Mutating a minibinder against the ribonuclease P protein

The starting design was a helical minibinder of 64 residues, modelled against the protein component of ribonuclease P from Gammaproteobacteria. All structures were computed, and calculation rather than experiment decided whether a mutation helped, harmed or left binding alone.

Target sequence: MERPVPGQGYGFPRSHRLASPVEFRFVFEDACRSSDSWLTVLARPNSLAHPRLGLALSRKQIRKAVDRNRIKRLVRESFRLRQAQLGTIDYVVMARTPATSVNSAVLLRALEKHWLILTRRCSGSSSP

Starting design: DEEEFDFLLDFAVEFYKIAKKKKGKMADYFLNFLMGNDDEMSEEELEEFEEFLKEIKKELKKKQ

The two are predicted to dock like this:
Amino acid sequence: MERPVPGQGYGFPRSHRLASPVEFRFVFEDACRSSDSWLTVLARPNSLAHPRLGLALSRKQIRKAVDRNRIKRLVRESFRLRQAQLGTIDYVVMARTPATSVNSAVLLRALEKHWLILTRRCSGSSSP
Amino acid sequence: DEEEFDFLLDFAVEFYKIAKKKKGKMADYFLNFLMGNDDEMSEEELEEFEEFLKEIKKELKKKQ
């Protein structure tokens, strides 16, 4: 069977999204945080077989829809391409106003750094 | 106002926990705000939420 239906096994399906208040609440109740001048990313291990992504872009912080949509596209694309390495972790990505004026390549590198930090912090370190 | 929202991003988890404990509707307002649903909030609700942010900011600074 070829892939007759796009958006199927490696798109951004609803199962990989945090979209409801209940799903966001789960992360906000107990999350690791990684922050810089542009982005704040929260992460919490889930009980699923895959990561999930939620986007929380305040209209007060990022007034223009075009700016919010640009950031959403960049984050979703990075998540999609990395999901095999993101673990079974729920992520919430928030953005500050300066993210609207930063170069896309810089923003993507910052996001990649956050993925790496949080994946390592949340997935493997039930230490000692 | 912008200062309060920057603070909220830095302390989002801590803020959510306090809001949920003190007054659950503020936790709901917080999530609506972050999810971009804040235009369904009245001017009065936004003012109430902003005053609550100021209150919690004071509490978080004291607990440092």
């Amino acid at each position: 069977m070829e892939r007759p239906v796009p958006g199927q096994g490696y798109g951004f399906p609803r199962s990989h999204r945090l979209a409801s208040p209940v799903e966001f609440r789960f992360v906000f109740e107990d999350a690791c945080r990684s922050s810089d001048s542009w982005l704040t990313v929260l992460a919490r291990p889930n009980s699923l077989a895959h990561p999930r992504l939620g986007l929380a872009l305040s209209r007060k912080q990022i007034r223009k829809a075009v700016d919010r949509n640009r950031i959403k596209r960049l984050v979703r694309e990075s998540f999609r391409l990395r999901q095999a390495q993101l673990g079974t972790i729920d992520y919430v990505v928030m953005a500050r106003t300066p993210a609207t004026s930063v170069n896309s390549a810089v923003l993507l590198r910052a996001l990649e750094k956050h993925w790496l930090i949080l994946t390592r912090r949340c997935s493997g370190s039930s230490s000692p | 106002d912008e200062e309060e929202f920057d603070f909220l991003l830095d302390f989002a988890v801590e803020f959510y926990k306090i809001a949920k404990k003190k007054k659950g509707k503020m936790a709901d307002y917080f999530l609506n705000f972050l999810m971009g649903n804040d235009d369904e909030m009245s001017e009065e609700e936004l003012e109430e939420f902003e005053e609550f942010l100021k209150e919690i900011k004071k509490e978080l600074k004291k607990k440092q």

The binder's first helix lay across the target's K60, Q61, M94 and R96. Its second and third helices gathered A12, Y16, F30, L31 and L34 around the target's F28, while L34 also paired backbone to backbone with the target's L57. Salt bridges joined the binder's D10, E14, K20, D39 and E50 to the target's R96, R33, E29, R59 and K60, respectively. Each candidate was made from the working design, the best so far, and compared with it. All mutations below were in the binder.

1. The first candidate was F5->W/F33->Q. F5, in the first helix, had rested against the target's K60 and Q61, and F33, in the third, against S58 and K60. Predicted binding was improved, and this became the working design. W5 spanned the target's S58, K60 and Q61, Q33 only grazed that loop, and the binder's L34 gained contact with the target's A56. The larger ring may have covered the loop well enough to make F33 dispensable, but neither mutation was tested alone.

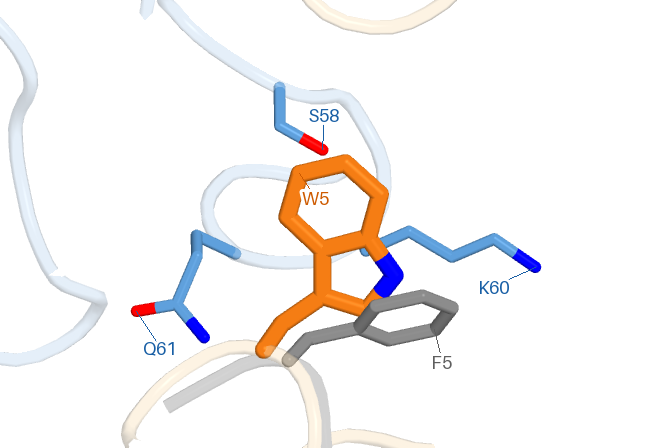
F5->W beside the target's S58, K60 and Q61, with the old side chain in gray, the new one in orange and target residues in blue. Each close-up shows one of several predicted models, with close polar atoms joined by dashes; the text goes by what most predictions agree on, which may be fewer bonds.

2. In L9->V/K17->E, the first-helix leucine had touched the target's Q61, M94 and R96, while the second-helix lysine had only brushed E29 and D30. The candidate was inferior by the score and was dropped. V9 lay against M94, A95 and R96 and made a backbone hydrogen bond to T40, but no longer reached Q61. E17 found no lasting partner, and the binder's D6 lost its salt bridge to R96. Either the shorter side chain or an acid placed near target acids could have been responsible.

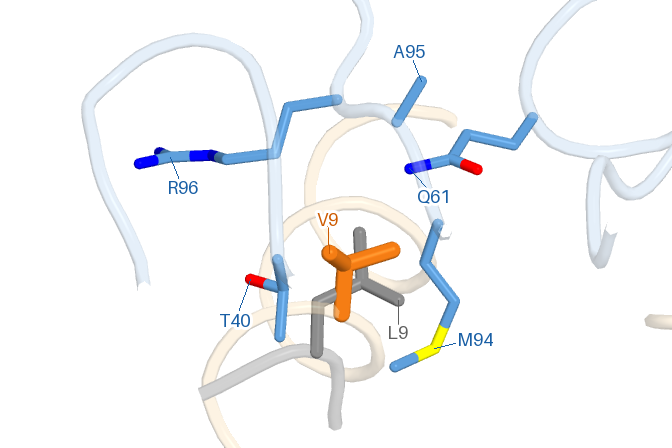
L9->V with the target's T40, Q61, M94, A95 and R96.

3. M41->I altered a binder loop residue that had no persistent contact with the target. Predicted binding was greatly reduced. I41 also stayed clear of the target, and the only contact lost was between the binder's M35 and the target's S20. That hardly explained so large an effect, though a branched side chain may have disturbed the binder's own loop.

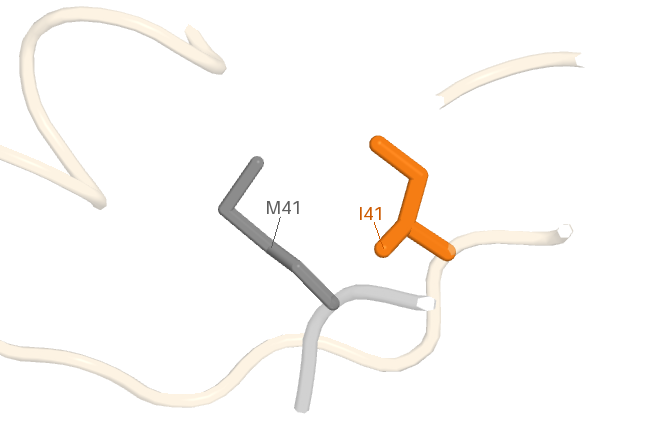
M41->I, with no target residue near enough to be drawn.

4. L9->N put a small amide in place of the leucine lying against the target's Q61, M94 and R96. It was predicted to weaken binding severely, and the model could not place the binder reliably. In this version of the design, the site probably depended on leucine's nonpolar bulk against the methionine and the arginine's hydrocarbon stem.

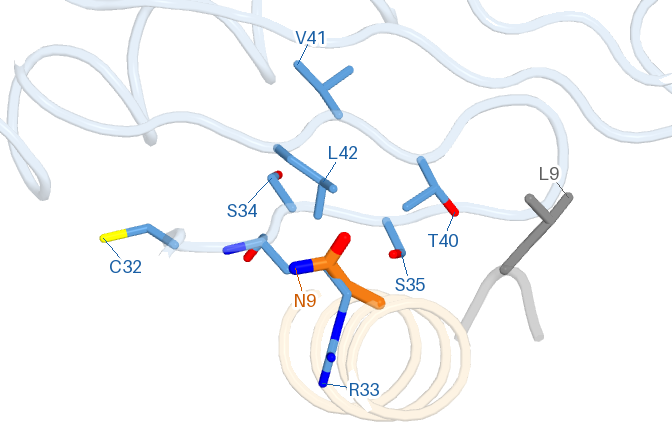
L9->N, laid onto the earlier design's pose, with the target's C32 to S35 and T40 to L42.

5. D6->T/E14->Y replaced two acids. D6, in the first helix, had formed hydrogen bonds with the target's Q61 and R96 and a salt bridge with R96; E14, in the second, had paired with R33. The candidate was far inferior by the score, and its docking was uncertain. Giving up charged partners for both arginines was a plausible cause, though the blame could not be divided.

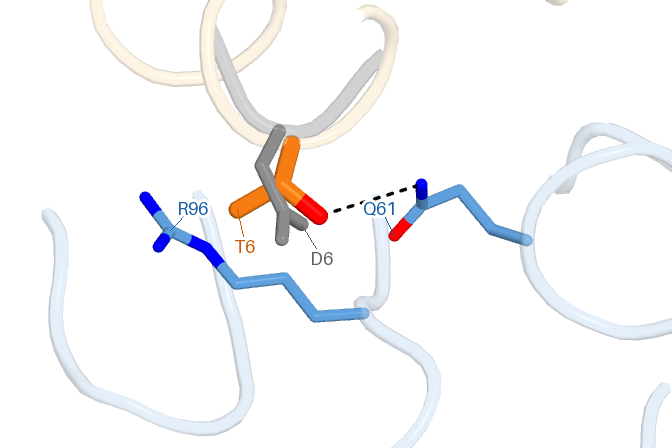
D6->T with the target's Q61 and R96.

6. Next came L9->I/Y16->F. L9 had touched the target's Q61, M94 and R96, and Y16, in the second helix, had lain along R25, F28 and E29. Predicted binding fell sharply, leaving no dependable arrangement to inspect. Both mutations were chemically modest, but isoleucine branches closer to the backbone and phenylalanine lacks tyrosine's hydroxyl. Either difference might have mattered.

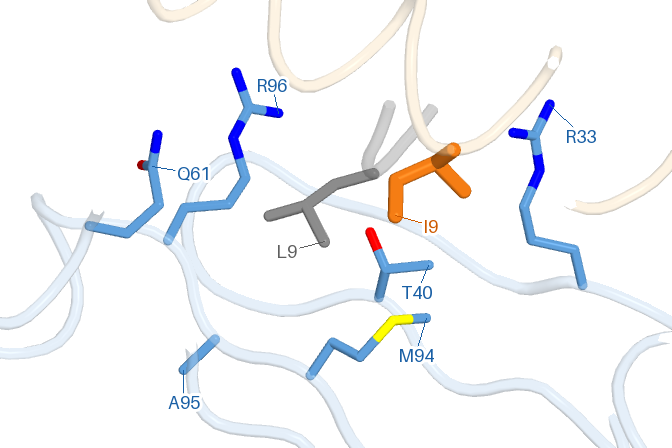
L9->I with the target's R33, T40, Q61, M94, A95 and R96.

7. D6->N removed the charge, while keeping nearly the shape, of the aspartate that engaged the target's Q61 and R96. Predicted binding was reduced. N6 kept the hydrogen bond to Q61 but lost its links to R96, and the binder's D39 parted from the target's R59. This single mutation suggested that the negative charge beside R96 was useful, which also fitted the result of candidate 5.

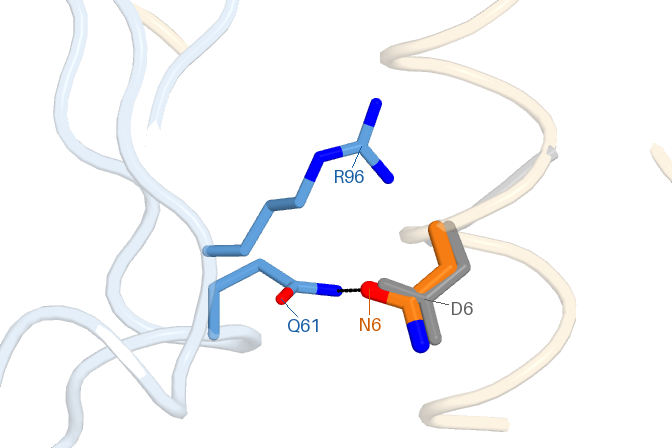
D6->N with the target's Q61 and R96.

8. M35->L changed a third-helix methionine that had contacted the target's S20, P21 and F24. Predicted binding was essentially unchanged, so the methionine stayed. L35 retained only the contact with F24. An aliphatic side chain against that ring appeared sufficient, with the reach toward S20 and P21 adding little.

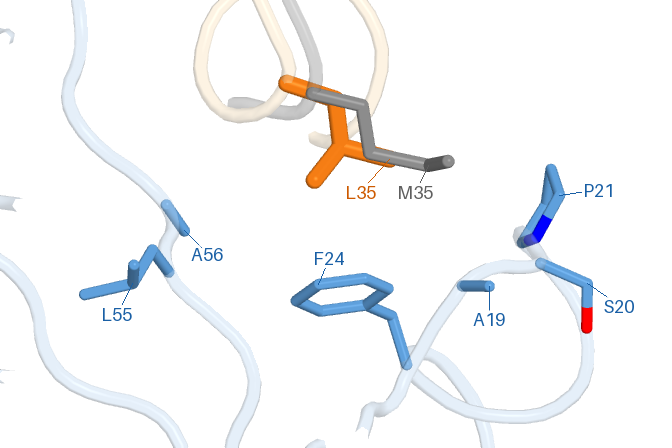
M35->L with the target's A19, S20, P21, F24, L55 and A56.

9. F30->Y added a hydroxyl to a third-helix ring that sat against the target's F28. This was predicted to weaken binding greatly, and no trustworthy complex emerged. A polar group may have been hard to accommodate in the nonpolar cluster around F28, or within the binder's own core.

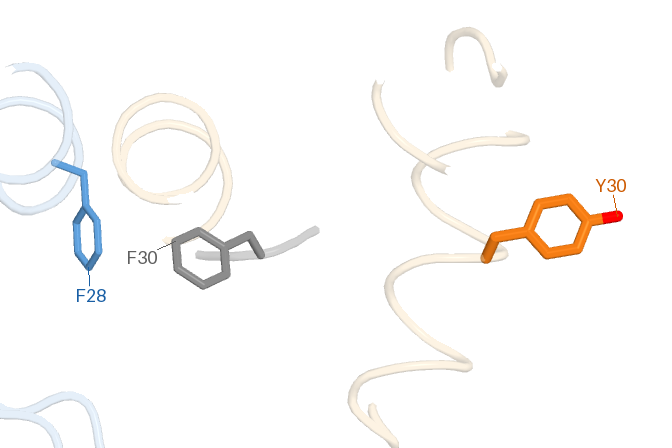
F30->Y, laid onto the earlier design's pose, beside the target's F28.

10. D28->R/L31->V also concerned the third helix. The binder's D28 had formed a salt bridge with the target's R25, and L31 had leaned on R25 and F28. By the score the candidate was much inferior, and the binder's position was unresolved. An arginine facing R25 would be expected to repel it, and valine would cover less of F28; either or both could have caused the loss.

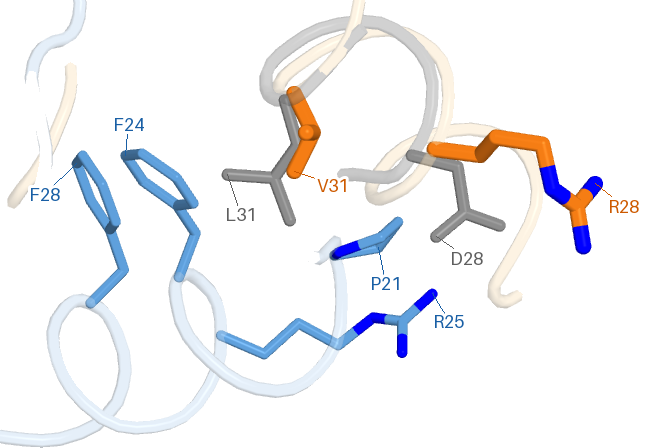
D28->R/L31->V, laid onto the earlier design's pose, with the target's P21, F24, R25 and F28.

11. Y16->I/M35->Y removed one aromatic ring and introduced another. Y16 had covered the target's R25, F28 and E29, and M35 had met S20, P21 and F24. Predicted binding was strongly reduced, with no reliable placement of the binder. Isoleucine may have been a poor substitute for the flat ring, or tyrosine too bulky for a site that had accepted leucine.

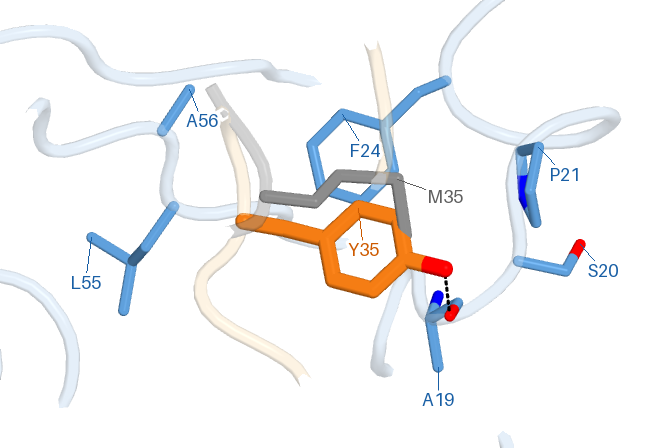
M35->Y with the target's A19, S20, P21, F24, L55 and A56.

12. D6->V/Y16->M replaced the acid facing the target's Q61 and R96 and the ring lying along R25, F28 and E29. This pair was also far inferior by the score, and the model settled on no convincing fit. Valine could not supply the charge that candidate 7 had pointed to. Every replacement of Y16 had accompanied a large predicted loss, but always with a second mutation, so the tyrosine's importance remained an inference.

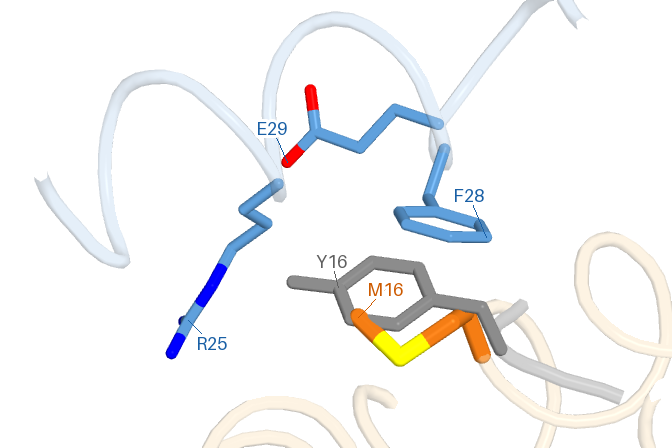
Y16->M with the target's R25, F28 and E29.

13. In A12->P/N37->R, the alanine near the start of the second helix had touched the target's F28, while the loop asparagine had no regular partner. The pair was predicted to strengthen binding and was carried into the working design. P12 nestled among the target's F28, R33, L42 and M94, whereas R37 only skimmed A19 and P21. The binder's L9 gained a backbone hydrogen bond to R96, although the D6 bond to Q61 and the D39 bridge to R59 were lost. Proline is often tolerated in a helix's first turn, and its ring may have filled this hollow better, but its contribution was not isolated.

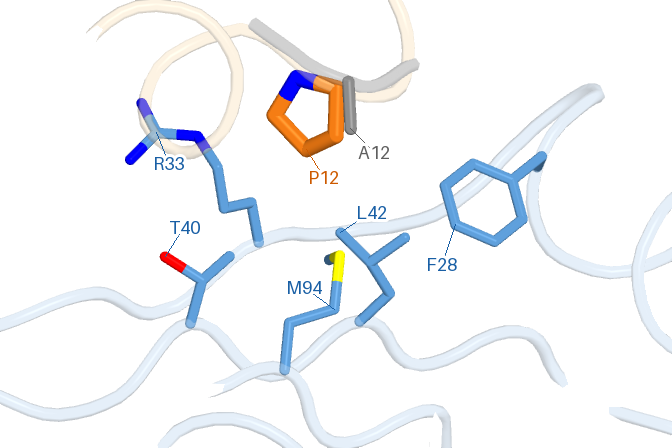
A12->P with the target's F28, R33, T40, L42 and M94.

14. L9->N/K17->N was tried next. L9 now had backbone hydrogen bonds to the target's T40 and R96 and rested on Q61, M94 and R96; K17 still only brushed E29 and D30. Predicted binding was about the same, and neither mutation was adopted. N9 hydrogen-bonded to T40 and Q61 while staying against M94 and R96, and N17 bonded to the backbone of F28 and E29. The binder's D6 also bonded to Q61, and E14 paired with R33. The contrast with candidate 4 suggested that P12, R37 or N17 supplied enough support to make asparagine tolerable at position 9.

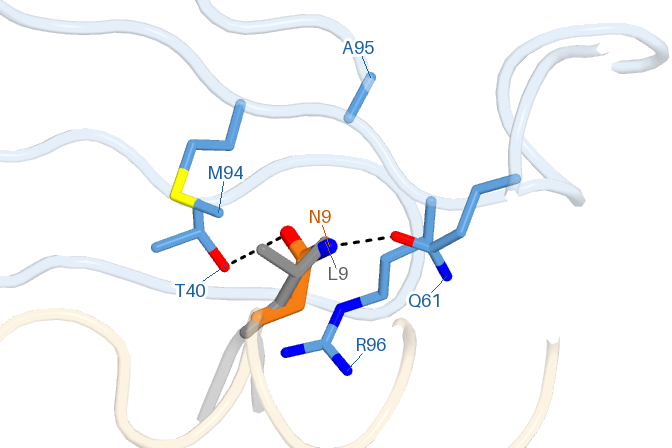
L9->N with the target's T40, Q61, M94, A95 and R96.

15. E2->I/Q33->I replaced a first-helix glutamate that hydrogen-bonded to the target's T97 and a glutamine at the fringe of S58 and K60. The score showed no clear difference, and the working design was retained. I2 made only glancing contact with K60, Q61 and T97, as did I33 with S58 and K60, while the binder's W5 gained a backbone hydrogen bond to Q61. Both positions seemed peripheral, although opposing effects could have cancelled.

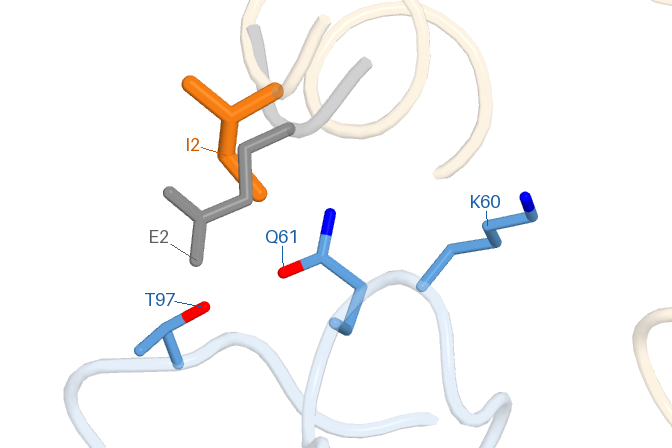
E2->I with the target's K60, Q61 and T97.

16. K17->N was then made alone, replacing the lysine that hovered near the target's E29 and D30. The candidate was superior by the score and became the working design. N17 lay against E29 and hydrogen-bonded to the backbone of F28 and E29, while the binder's L9 lost contact with Q61. The short amide probably suited the exposed backbone at the end of this target helix better than a long, flexible lysine. The result also implied that L9->N had offset this gain in candidate 14.

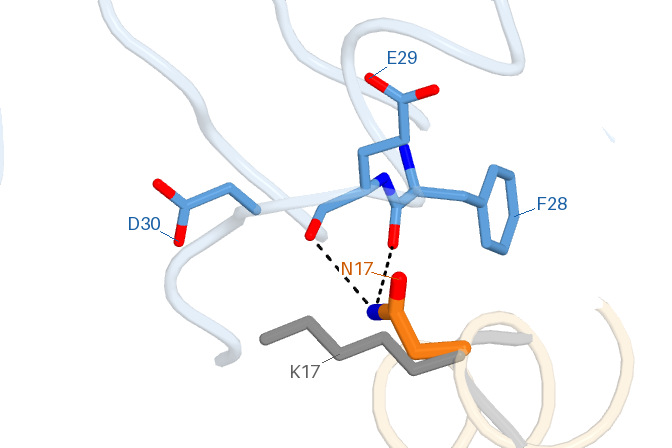
K17->N with the target's F28, E29 and D30.

17. D10->K reversed the charge of a first-helix residue that had a salt bridge with the target's R96 and a backbone hydrogen bond to R33. Predicted binding was reduced, and the aspartate was kept. K10 preserved the bond to R33 but set its positive charge against R96. The binder's D6 and L9 lost their backbone hydrogen bonds to R96, and N17 no longer rested on E29. Replacing attraction with repulsion at R96 was the likely cause.

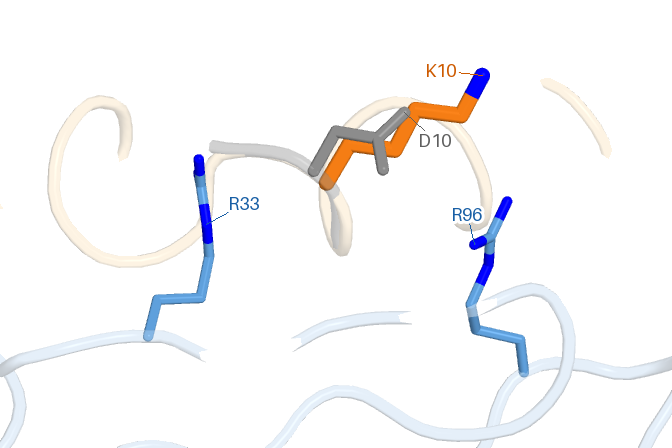
D10->K with the target's R33 and R96.

The best design overall was candidate 16, which carried F5->W/A12->P/K17->N/F33->Q/N37->R. It was far superior to the starting design by the score, and its interface was predicted with confidence.

Final design: DEEEWDFLLDFPVEFYNIAKKKKGKMADYFLNQLMGRDDEMSEEELEEFEEFLKEIKKELKKKQ

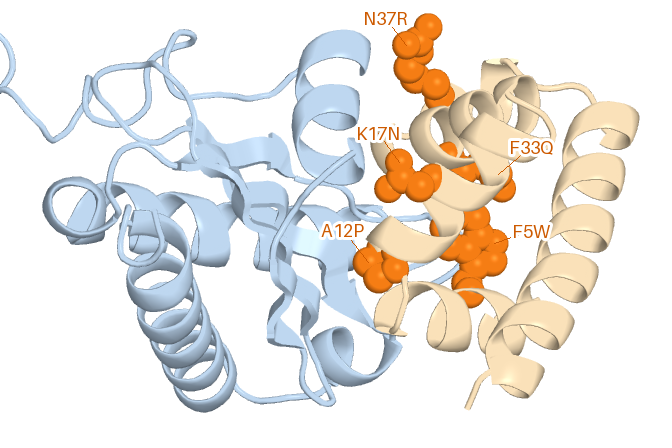
The whole final complex, with the target in pale blue, the binder in pale orange and side chains that differ from the start as orange spheres.

For this target, the predictions favored a close nonpolar fit around its F28, L42 and M94, supplied by the binder's L9, P12, V13, Y16, F30, L31 and L34, with L34 also pairing with the backbone of the target's L57. They favored acids at binder positions 6 and 10 facing R96, asparagine at 17 for the backbone of F28 and E29, and methionine or leucine at 35 against F24. Tryptophan at 5, proline at 12, the tyrosine at 16 and the acid at 28 facing R25 were supported only by paired mutations. Positions 2 and 33 appeared permissive. The changes to avoid were a neutral residue at 6, a positive charge at 10, a hydroxyl on F30, replacements for L9, and isoleucine for M41, which was costly in the predictions despite making no lasting contact with the target.